# Reading a minibinder's interface with UreE

The target is the urease accessory protein UreE from Hyphomicrobiales: MTGRLSLAHDGRHLRRKAVELTDGSRIFLDLPQAVVLRSGDALVLEDGALVLVEAANEALYEITASSPKALSELAWHIGNRHLPAEIALKRILILRDHVIKTMLEGLGAQVTEILAPFNPLRGAYSGQVGDHGHHPVHDHSDSHGHSHEHKHEHKHKHEHEHEHEHEHEHERSR

The starting minibinder has 63 residues: QRRVIFEARLSFFFPYLRGEMRFSSEEALEVILELIRNGGVEAEADEEELFRRLRELAARRRQ

Predicted structure:
């Protein structure tokens, strides 16, 4: 027996949660680590039943521009505002917001309303299932001013070597 | 009580279904659903065998 689970983007990052299938029945996710569910993934239930995951259509803006450079500049403005965005070669998708639409049109964007699945980009640490890297050694962003300006740019994707050599003195008796 | 115990990442098949078979998103989901209904999707399923079965199902739906 196979069911369907239709979820918008903000409902697809799950670990432990009750969710409703398209037929109105409910299931309980109890995964060992949080996962990002993608359209076409399957969930396996304790009784052996399967549930197909699908991305629900969402109300979006489709953003296009007169050139690839112009589109890249629009992507920067969108990212500077910390907006969830799906980035593709010739378009950007965002959630609808009148203020953002006006800003983008003022920068020369073409903005079209669409209904479509939404798969926004994840940041360097977003969507991580559990903290399998779990080294506090890279929590340099732990002192966060609440200012949203560019704390992302301190991200460690650049890989500063944060070498704590841990000097240890064990005597190994053999 | 109906609990989920693991996730199978069948969405890896979408580029084949959308790109090579030129299915719409809905058609691609239906092929994946049919693969699931025919059984054999398990925690440790052989990915190559699943893809072989997927290709067979996709070819039938093209008719």
């Amino acid at each position: 027996m196979t069911g369907r689970l239709s979820l918008a983007h903000d409902g697809r990052h799950l670990r432990r949660k009750a969710v409703e299938l398209t037929d109105g029945s409910r299931i309980f996710l109890d995964l060992p680590q949080a996962v990002v569910l993608r359209s076409g993934d399957a969930l396996v239930l304790e009784d052996g039943a399967l549930v197909l995951v699908e991305a629900a259509n969402e109300a979006l803006y489709e953003i296009t521009a007169s050139s690839p450079k112009a589109l890249s500049e629009l992507a920067w403005h969108i990212g500077n505002r910390h907006l969830p965005a799906e980035i593709a070669l010739k378009r950007i998708l965002i959630l609808r917001d009148h203020v953002i639409k006006t800003m983008l049109e003022g920068l020369g964007a073409q903005v079209t309303e669409i209904l479509a699945p939404f798969n926004p980009l994840r940041g360097a640490y977003s969507g991580q299932v559990g903290d399998h890297g779990h080294h506090p050694v890279h929590d340099h962003s732990d002192s966060h001013g609440h200012s949203h300006e560019h704390k992302h740019e301190h991200k460690h994707k650049h890989e500063h070597e944060h070498e704590h050599e841990h000097e240890h003195e064990h005597e190994r008796s053999r | 009580q109906r609990r989920v115990i693991f996730e199978a990442r069948l969405s890896f098949f979408f580029p084949y279904l959308r790109g090579e078979m030129r299915f719409s998103s809905e058609e691609a989901l239906e092929v994946i659903l049919e693969l699931i209904r025919n059984g054999g999707v398990e925690a440790e399923a052989d990915e190559e065998e699943l893809f072989r079965r997927l290709r067979e199902l996709a070819a039938r739906r093209r008719q």

The target site includes strand residues T2, R4, S25–D30, G40–L45 and L52–E54, with loop residues such as L31, V35–S39, E46 and D47. Every structure and outcome here comes from computation, not experiment.

Each round mutates the best design so far and is judged against it. The starting binder has no reliably modelled pose.

## Round 1: V41D

What happens when a binder loop valine becomes aspartate?

Result: The variant is predicted to bind worse. Neither version docks convincingly, so contacts offer no explanation. The starting design stays.

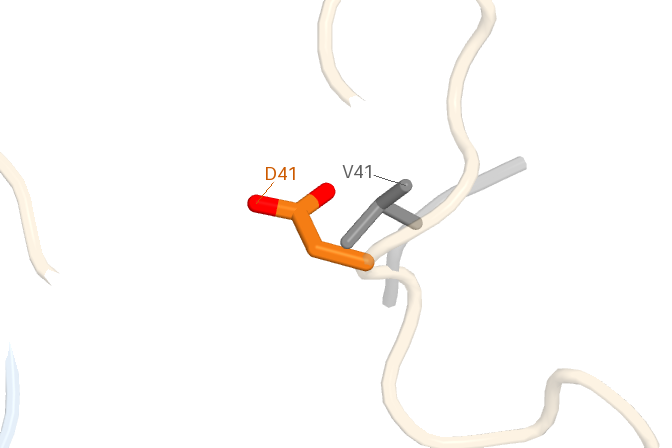
V41D, with the old binder laid onto the new pose and no target residue near enough to draw; close-ups show old side chains in gray, new ones in orange and target residues in blue. Each close-up shows one of several predicted models, with close polar atoms joined by dashes; the text counts only contacts that most of the models share.

## Round 2: A8L+R37E

How does a larger strand residue fare alongside a charge reversal in helix 2?

Result: The calculation favors the pair, which is carried forward. A defined pose emerges, with binder L8 hydrogen-bonding backbone to backbone with target A42 and packing against target V44. Binder E37 only grazes target T2. Leucine plausibly helps seat the strand, but neither mutation is tested alone.

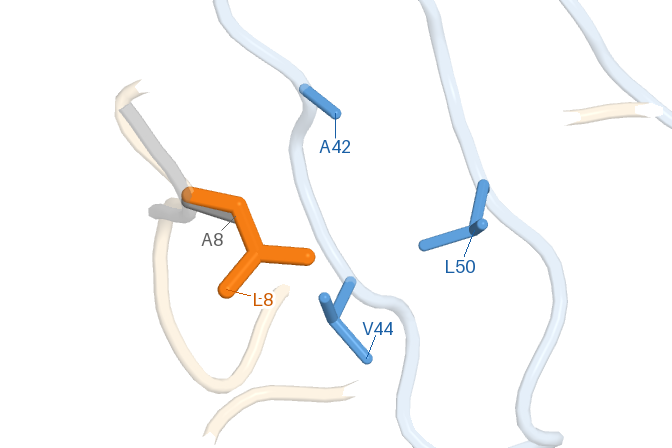
A8L beside target A42, V44 and L50.

## Round 3: I5T+F14H

What follows from more polar residues in the strand and helix 1?

Result: Predicted binding is far worse, and the pair is dropped. Binder I5 had a backbone hydrogen bond to target V44 and packed against target E46, while binder F14 lay against target S39. The variant has no dependable pose, perhaps because it offers less nonpolar surface.

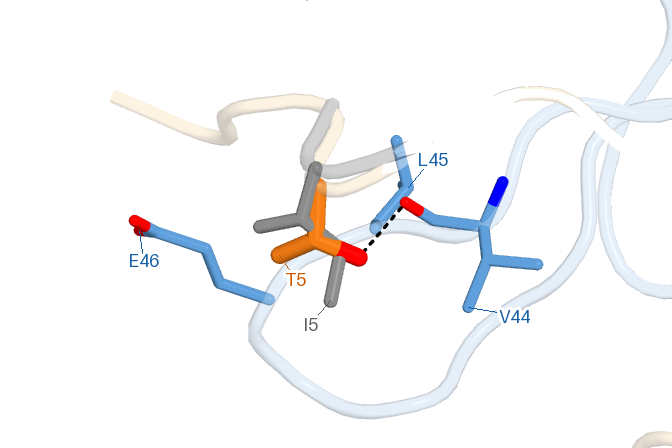
I5T with target V44, L45 and E46.

## Round 4: L29Y

How does tyrosine compare with leucine in helix 2?

Result: The calculation disfavors it, so leucine stays. Binder L29 fits against target S39, L52 and E54, whereas the tyrosine variant cannot be placed with confidence. A rigid, larger ring may fit this space poorly.

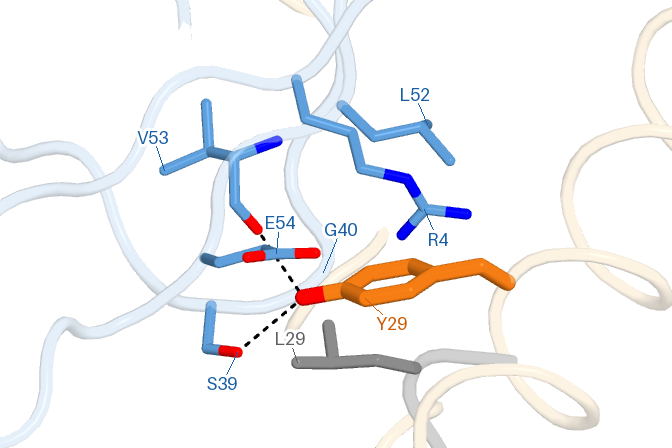
L29Y near target R4, S39, L52 and E54.

## Round 5: F6A

What does removing a ring from the binder's strand do?

Result: This variant is predicted to bind better and is kept. Binder A6 retains both the backbone hydrogen bond and the packing with target V44, suggesting that the ring is unnecessary. Elsewhere, binder E37 settles against target T2, and binder E30 loses its salt bridge to target R4.

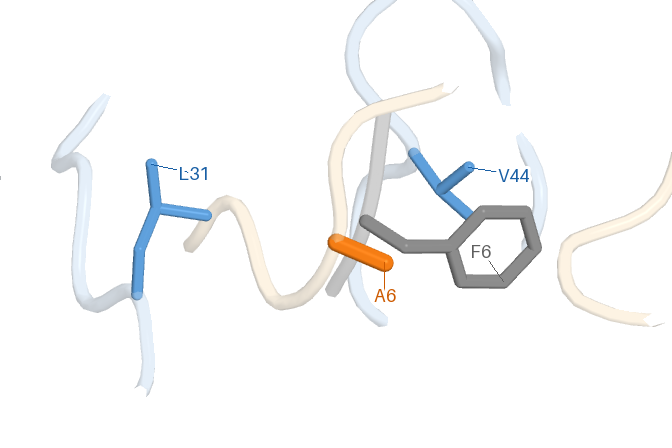
F6A with target L31 and V44.

## Round 6: E7I+S11G

What if a strand glutamate becomes isoleucine and a helix 1 serine becomes glycine?

Result: The pair is favored by the calculation and joins the best design so far. Binder E7 lay against target V35, L37 and L43, near the like charge of target D41. Isoleucine removes that charge and also reaches target L31, a sensible match for a hydrophobic patch.

Binder G11 gives up serine's packing and side-chain hydrogen bond, keeps a backbone bond to target D41 and adds one to target G40. Binder R9 gains a salt bridge to target D41, while a few contacts with target T2 and F28 fade. Either mutation could supply the gain.

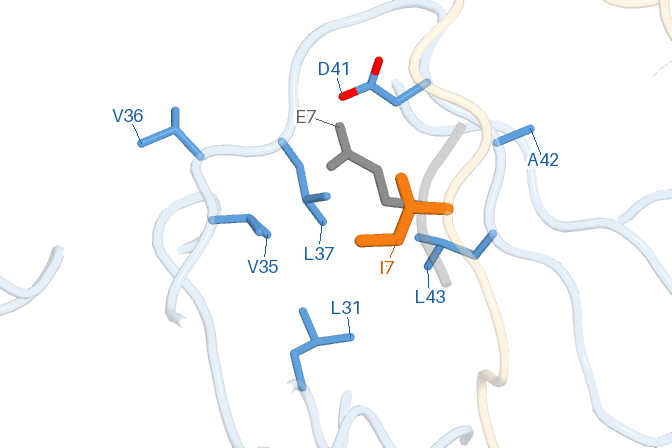
E7I among target L31, V35, L37, D41 and L43.

## Round 7: R2K+R3A+F12A+F14N

How do two N-terminal loop mutations combine with two in helix 1?

Result: The set is strongly disfavored and discarded. Binder K2 keeps arginine's salt bridge to target D47, but binder A3 loses the bridge to target D30 and packing on target F28 and E46. Binder A12 loses a marginal contact, and N14 trades packing on target S39 for a hydrogen bond to the target G40 backbone. The pose shifts, and the cause cannot be isolated.

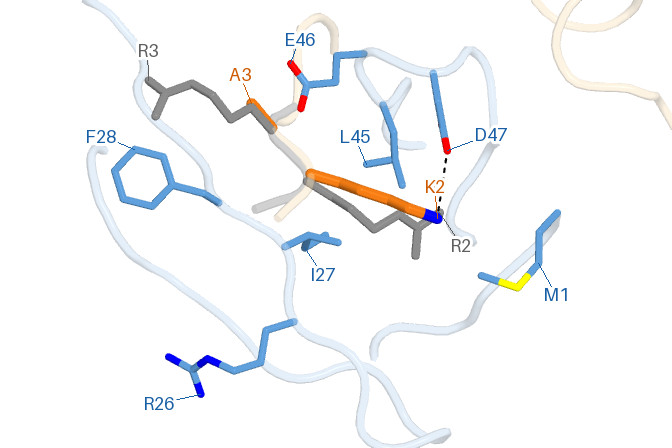
R2K and R3A near target F28, L45, E46 and D47.

## Round 8: I32A

What is the effect of shortening this helix 2 side chain?

Result: The variant is predicted to bind far worse, so isoleucine remains. Binder I32 rests on target G40, and with alanine the pose becomes uncertain. Because glycine has no side chain, the binder probably has to supply the bulk for close packing here.

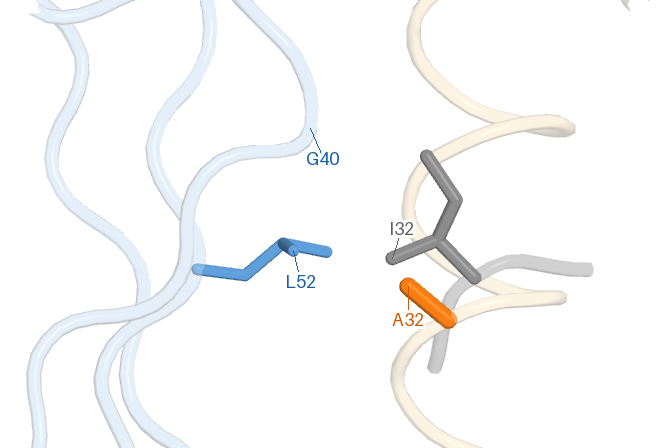
I32A near target G40 and L52, with the variant laid onto the earlier design's pose.

## Round 9: I7L+L29A

How does an isomer swap in the strand fare with a smaller helix 2 residue?

Result: Predicted binding is much worse, and neither mutation is kept. Binder L7 still meets target V35 and L37 but exchanges target L31 and L43 for charged D41. Binder A29 scarcely reaches target L52, which leucine packed against. Both changes plausibly weaken hydrophobic packing.

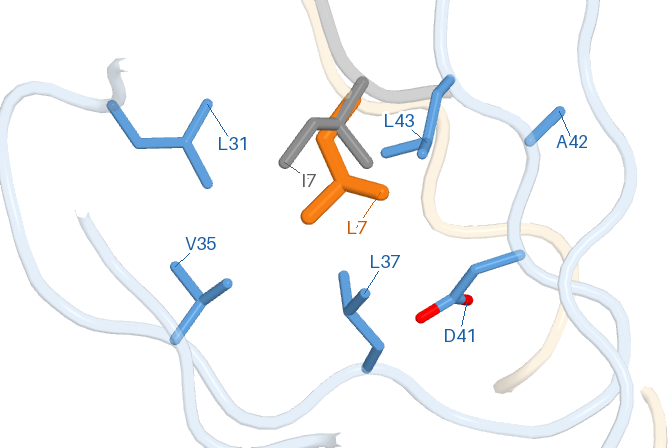
I7L with target L31, V35, L37, D41 and L43.

## Round 10: R2H+L8F

What do rings at binder positions 2 and 8 bring?

Result: The calculation strongly disfavors them, and both are dropped. Their backbone hydrogen bonds survive, but binder H2, shorter and mostly neutral, loses the salt bridge to target D47. Binder F8 packs on target V44 but no longer on A42. Either loss might matter.

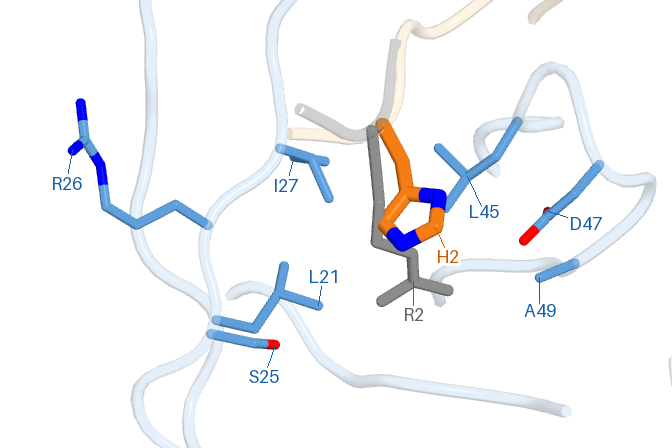
R2H near target I27, L45 and D47.

## Round 11: F12P+F14Y

What happens with proline and tyrosine in helix 1?

Result: The pair is predicted to bind far worse and is set aside. Binder P12 loses phenylalanine's faint contact with target R38 and D41. In a shifted pose, binder Y14 leaves target S39 for G40, D41 and L52, and hydrogen-bonds to the target V53 backbone. Proline may distort the helix, but its effect is not separated from tyrosine's.

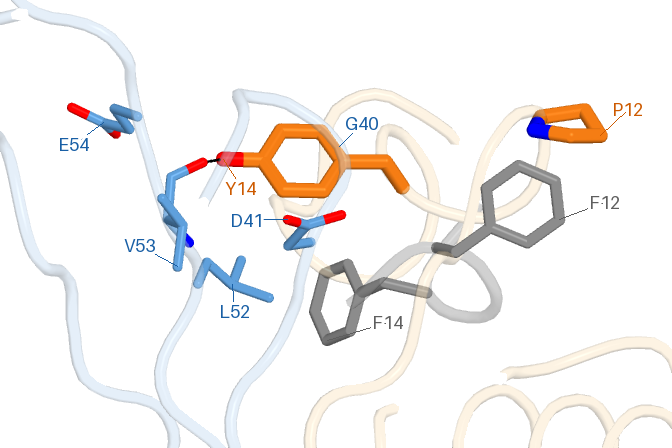
F14Y and F12P near target G40, D41, L52 and V53, with the old binder laid onto the new pose.

## Round 12: R3P+A6L+F14Y+L29I

How does the binder respond to changes across its loop, strand and first two helices?

Result: The combination is heavily disfavored and goes no further. No trustworthy pose remains to show the former contacts of these positions with target E46, V44, S39 and L52, respectively. Proline lacks a backbone NH and could disrupt pairing with target E46, though any of the mutations may contribute.

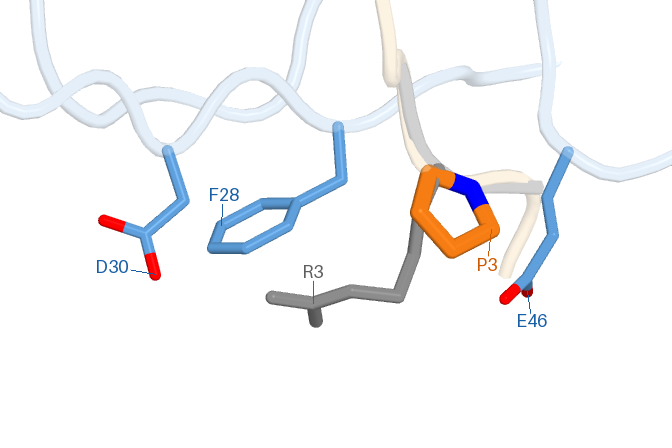
R3P with target F28, D30 and E46.

## Round 13: R9G+E26S

What comes of shrinking a loop arginine and a helix 2 glutamate?

Result: Predicted binding is far worse, so both are rejected. Binder R9 hydrogen-bonded to the target V36 backbone and paired with target D41, despite lying near positive target R38. Glycine hardly touches the target and may loosen the loop. Binder position 26 has no persistent contact in either version.

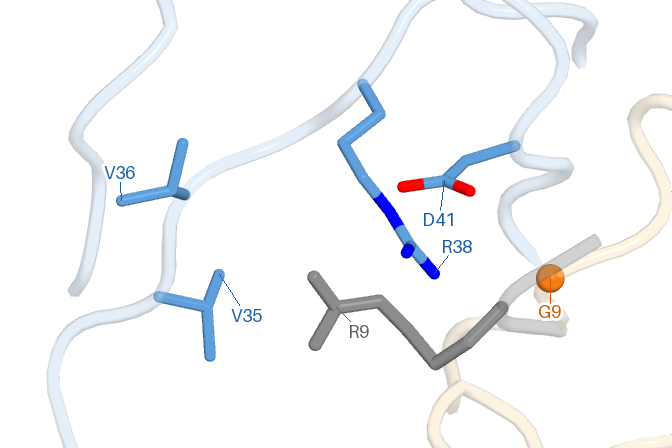
R9G near target V35, V36, R38 and D41.

## Round 14: E47D

What does a shorter acid in helix 3 do?

Result: The calculation disfavors it by a wide margin, and glutamate stays. Neither residue holds a contact with the target, so direct interactions do not explain this. The pose shifts, and binder L8, G11 and F14 lose contacts while I7, R9 and L10 gain others. Aspartate's lower helix propensity is one possible cause.

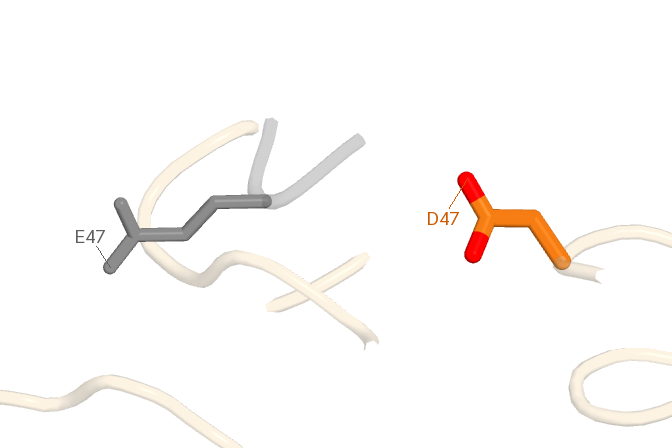
E47D, with the old binder laid onto the new pose and no target residue within drawing range.

## Round 15: R3K+F14S

How does lysine in the loop fare with serine in helix 1?

Result: This variant is predicted to bind much worse and is dropped. Binder K3 preserves the salt bridge to target D30 but loses packing on target F28. Binder S14 leaves target S39 and merely brushes G40, and binder I32 also loses target G40. Retaining the charge appears insufficient when packing is lost.

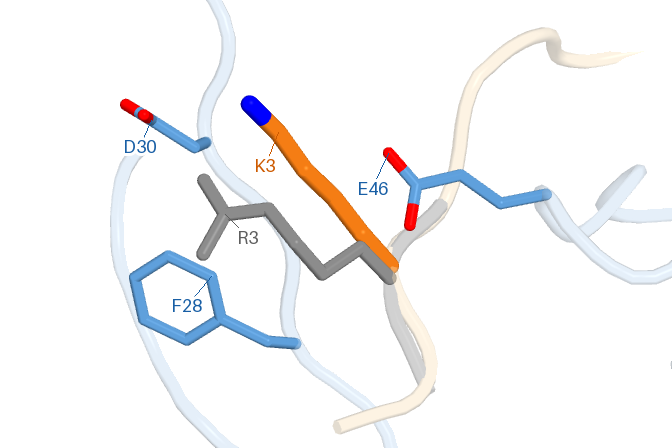
R3K with target F28, D30 and E46.

## Round 16: Q1T+I36M

What changes with threonine at the N-terminus and methionine in helix 2?

Result: Predicted binding is about the same, so the best design so far stands. Binder T1 touches target R26 and I27 instead of F28. Flexible M36 keeps target L50 and adds A42 and L52, but binder V4, I7 and L8 each lose a contact. Gains and losses may cancel.

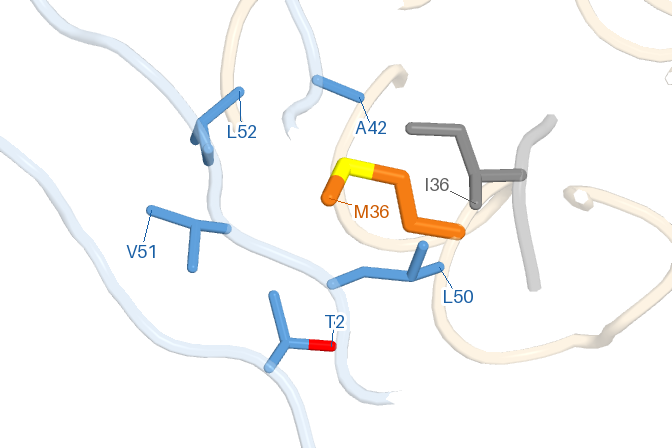
I36M near target A42, L50 and L52.

## Round 17: E26M+I36V

How do methionine and valine fare together in helix 2?

Result: The calculation strongly disfavors the pair, and it is discarded. Binder M26, like glutamate, finds no lasting partner. Binder V36 only skims target V44 and L50, where isoleucine packed on L50, and binder F14 and I32 lose their packing too. Valine may be too short.

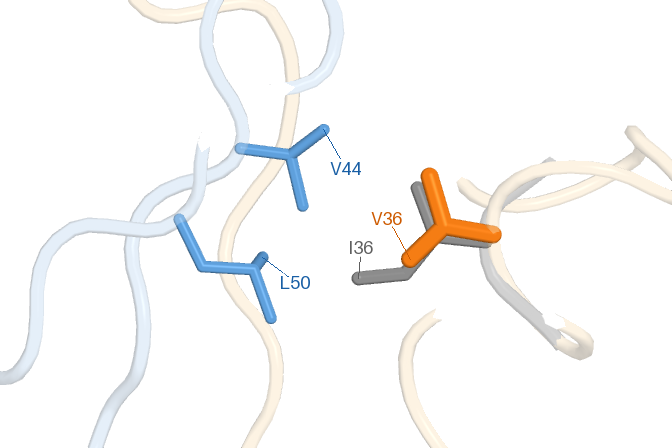
I36V with target V44 and L50, the old binder laid onto the new pose.

## Round 18: R3Q+E37K

What if the loop loses a positive charge while helix 2 gains one?

Result: The variant is predicted to bind far worse and is not kept. Binder Q3 retains packing on target F28 and backbone bonding to E46, but loses the salt bridge to target D30. Binder K37 loses a slight touch on target T2. Contacts from binder G11, F14 and I32 also disappear, so the damage may extend beyond the charge pair.

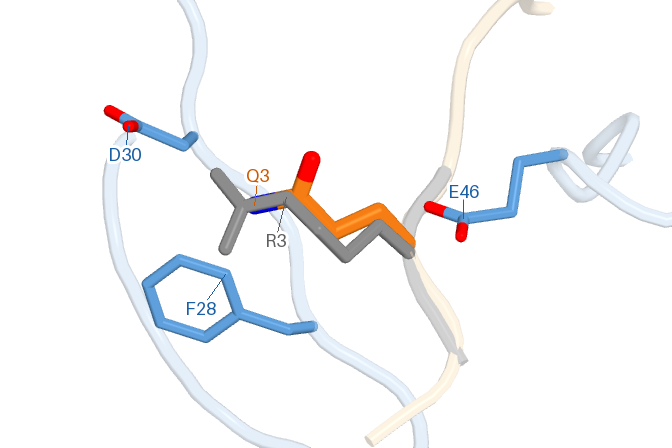
R3Q near target F28, D30 and E46.

## Round 19: R9F+F14Y+L33K+E37K

How do two aromatic substitutions combine with two lysines in helix 2?

Result: The set is predicted to bind better and is carried forward. Binder F9 packs on target V35, giving up arginine's hydrogen bond and salt bridge but also its proximity to positive target R38. Binder Y14 still rests on target S39, K33 on target T2, and K37 only grazes T2. Binder L29 gains target R4, while V4 and I7 lose target I27 and V35, respectively.

No single mutation can take the credit. F14Y and E37K both appeared in disfavored sets, which shows why a group's outcome cannot be assigned to each member.

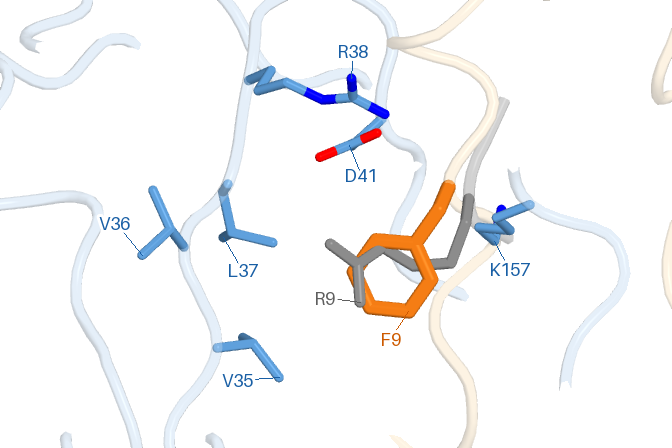
R9F near target V35, V36, R38 and D41.

## The final design

The round 19 design is the overall best, with a confidently modelled interface and far better predicted binding than the start. It carries F6A+E7I+A8L+R9F+S11G+F14Y+L33K+R37K.

Its sequence is: QRRVIAILFLGFFYPYLRGEMRFSSEEALEVIKELIKNGGVEAEADEEELFRRLRELAARRRQ

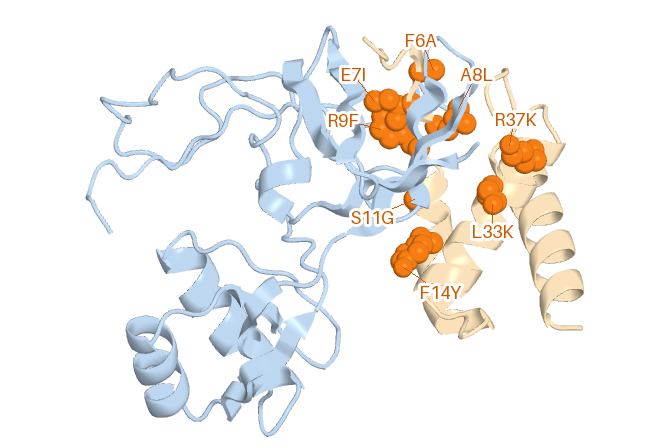
The whole final complex, with the target in pale blue, the binder in pale orange and side chains that differ from the start as orange spheres.

## What this target wants

The predictions favor an extended binder segment held by backbone hydrogen bonds: positions 2 and 4 with target F28, 3 with E46, 5 and 6 with V44, and 8 with A42. Binder L10 and G11 continue the bonding at target D41 and G40.

Along this segment, the favored design has arginines at 2 and 3, near the target's acids, with R2 bridging to target D47. Hydrophobic V4, I5, I7 and L8 provide packing, with I7 on target L31, L37 and L43. Alanine is preferred to phenylalanine at 6. Position 9 accommodates an aromatic against target V35, and 14 carries one against target S39.

On helix 2, the predictions favor leucine at 29, isoleucine at 32 over target G40, and isoleucine or possibly methionine at 36 against target L50. Binder S25 and E26 add polar links to target E54 and R4, and K33 packs on target T2.

The clearest mutations to avoid, each tested alone, are I32A, E47D and L29Y. Combined mutations also argue, less certainly, against an acid at 7, proline at 3 or 12, and shrinking positions 9, 14, 29 or 36.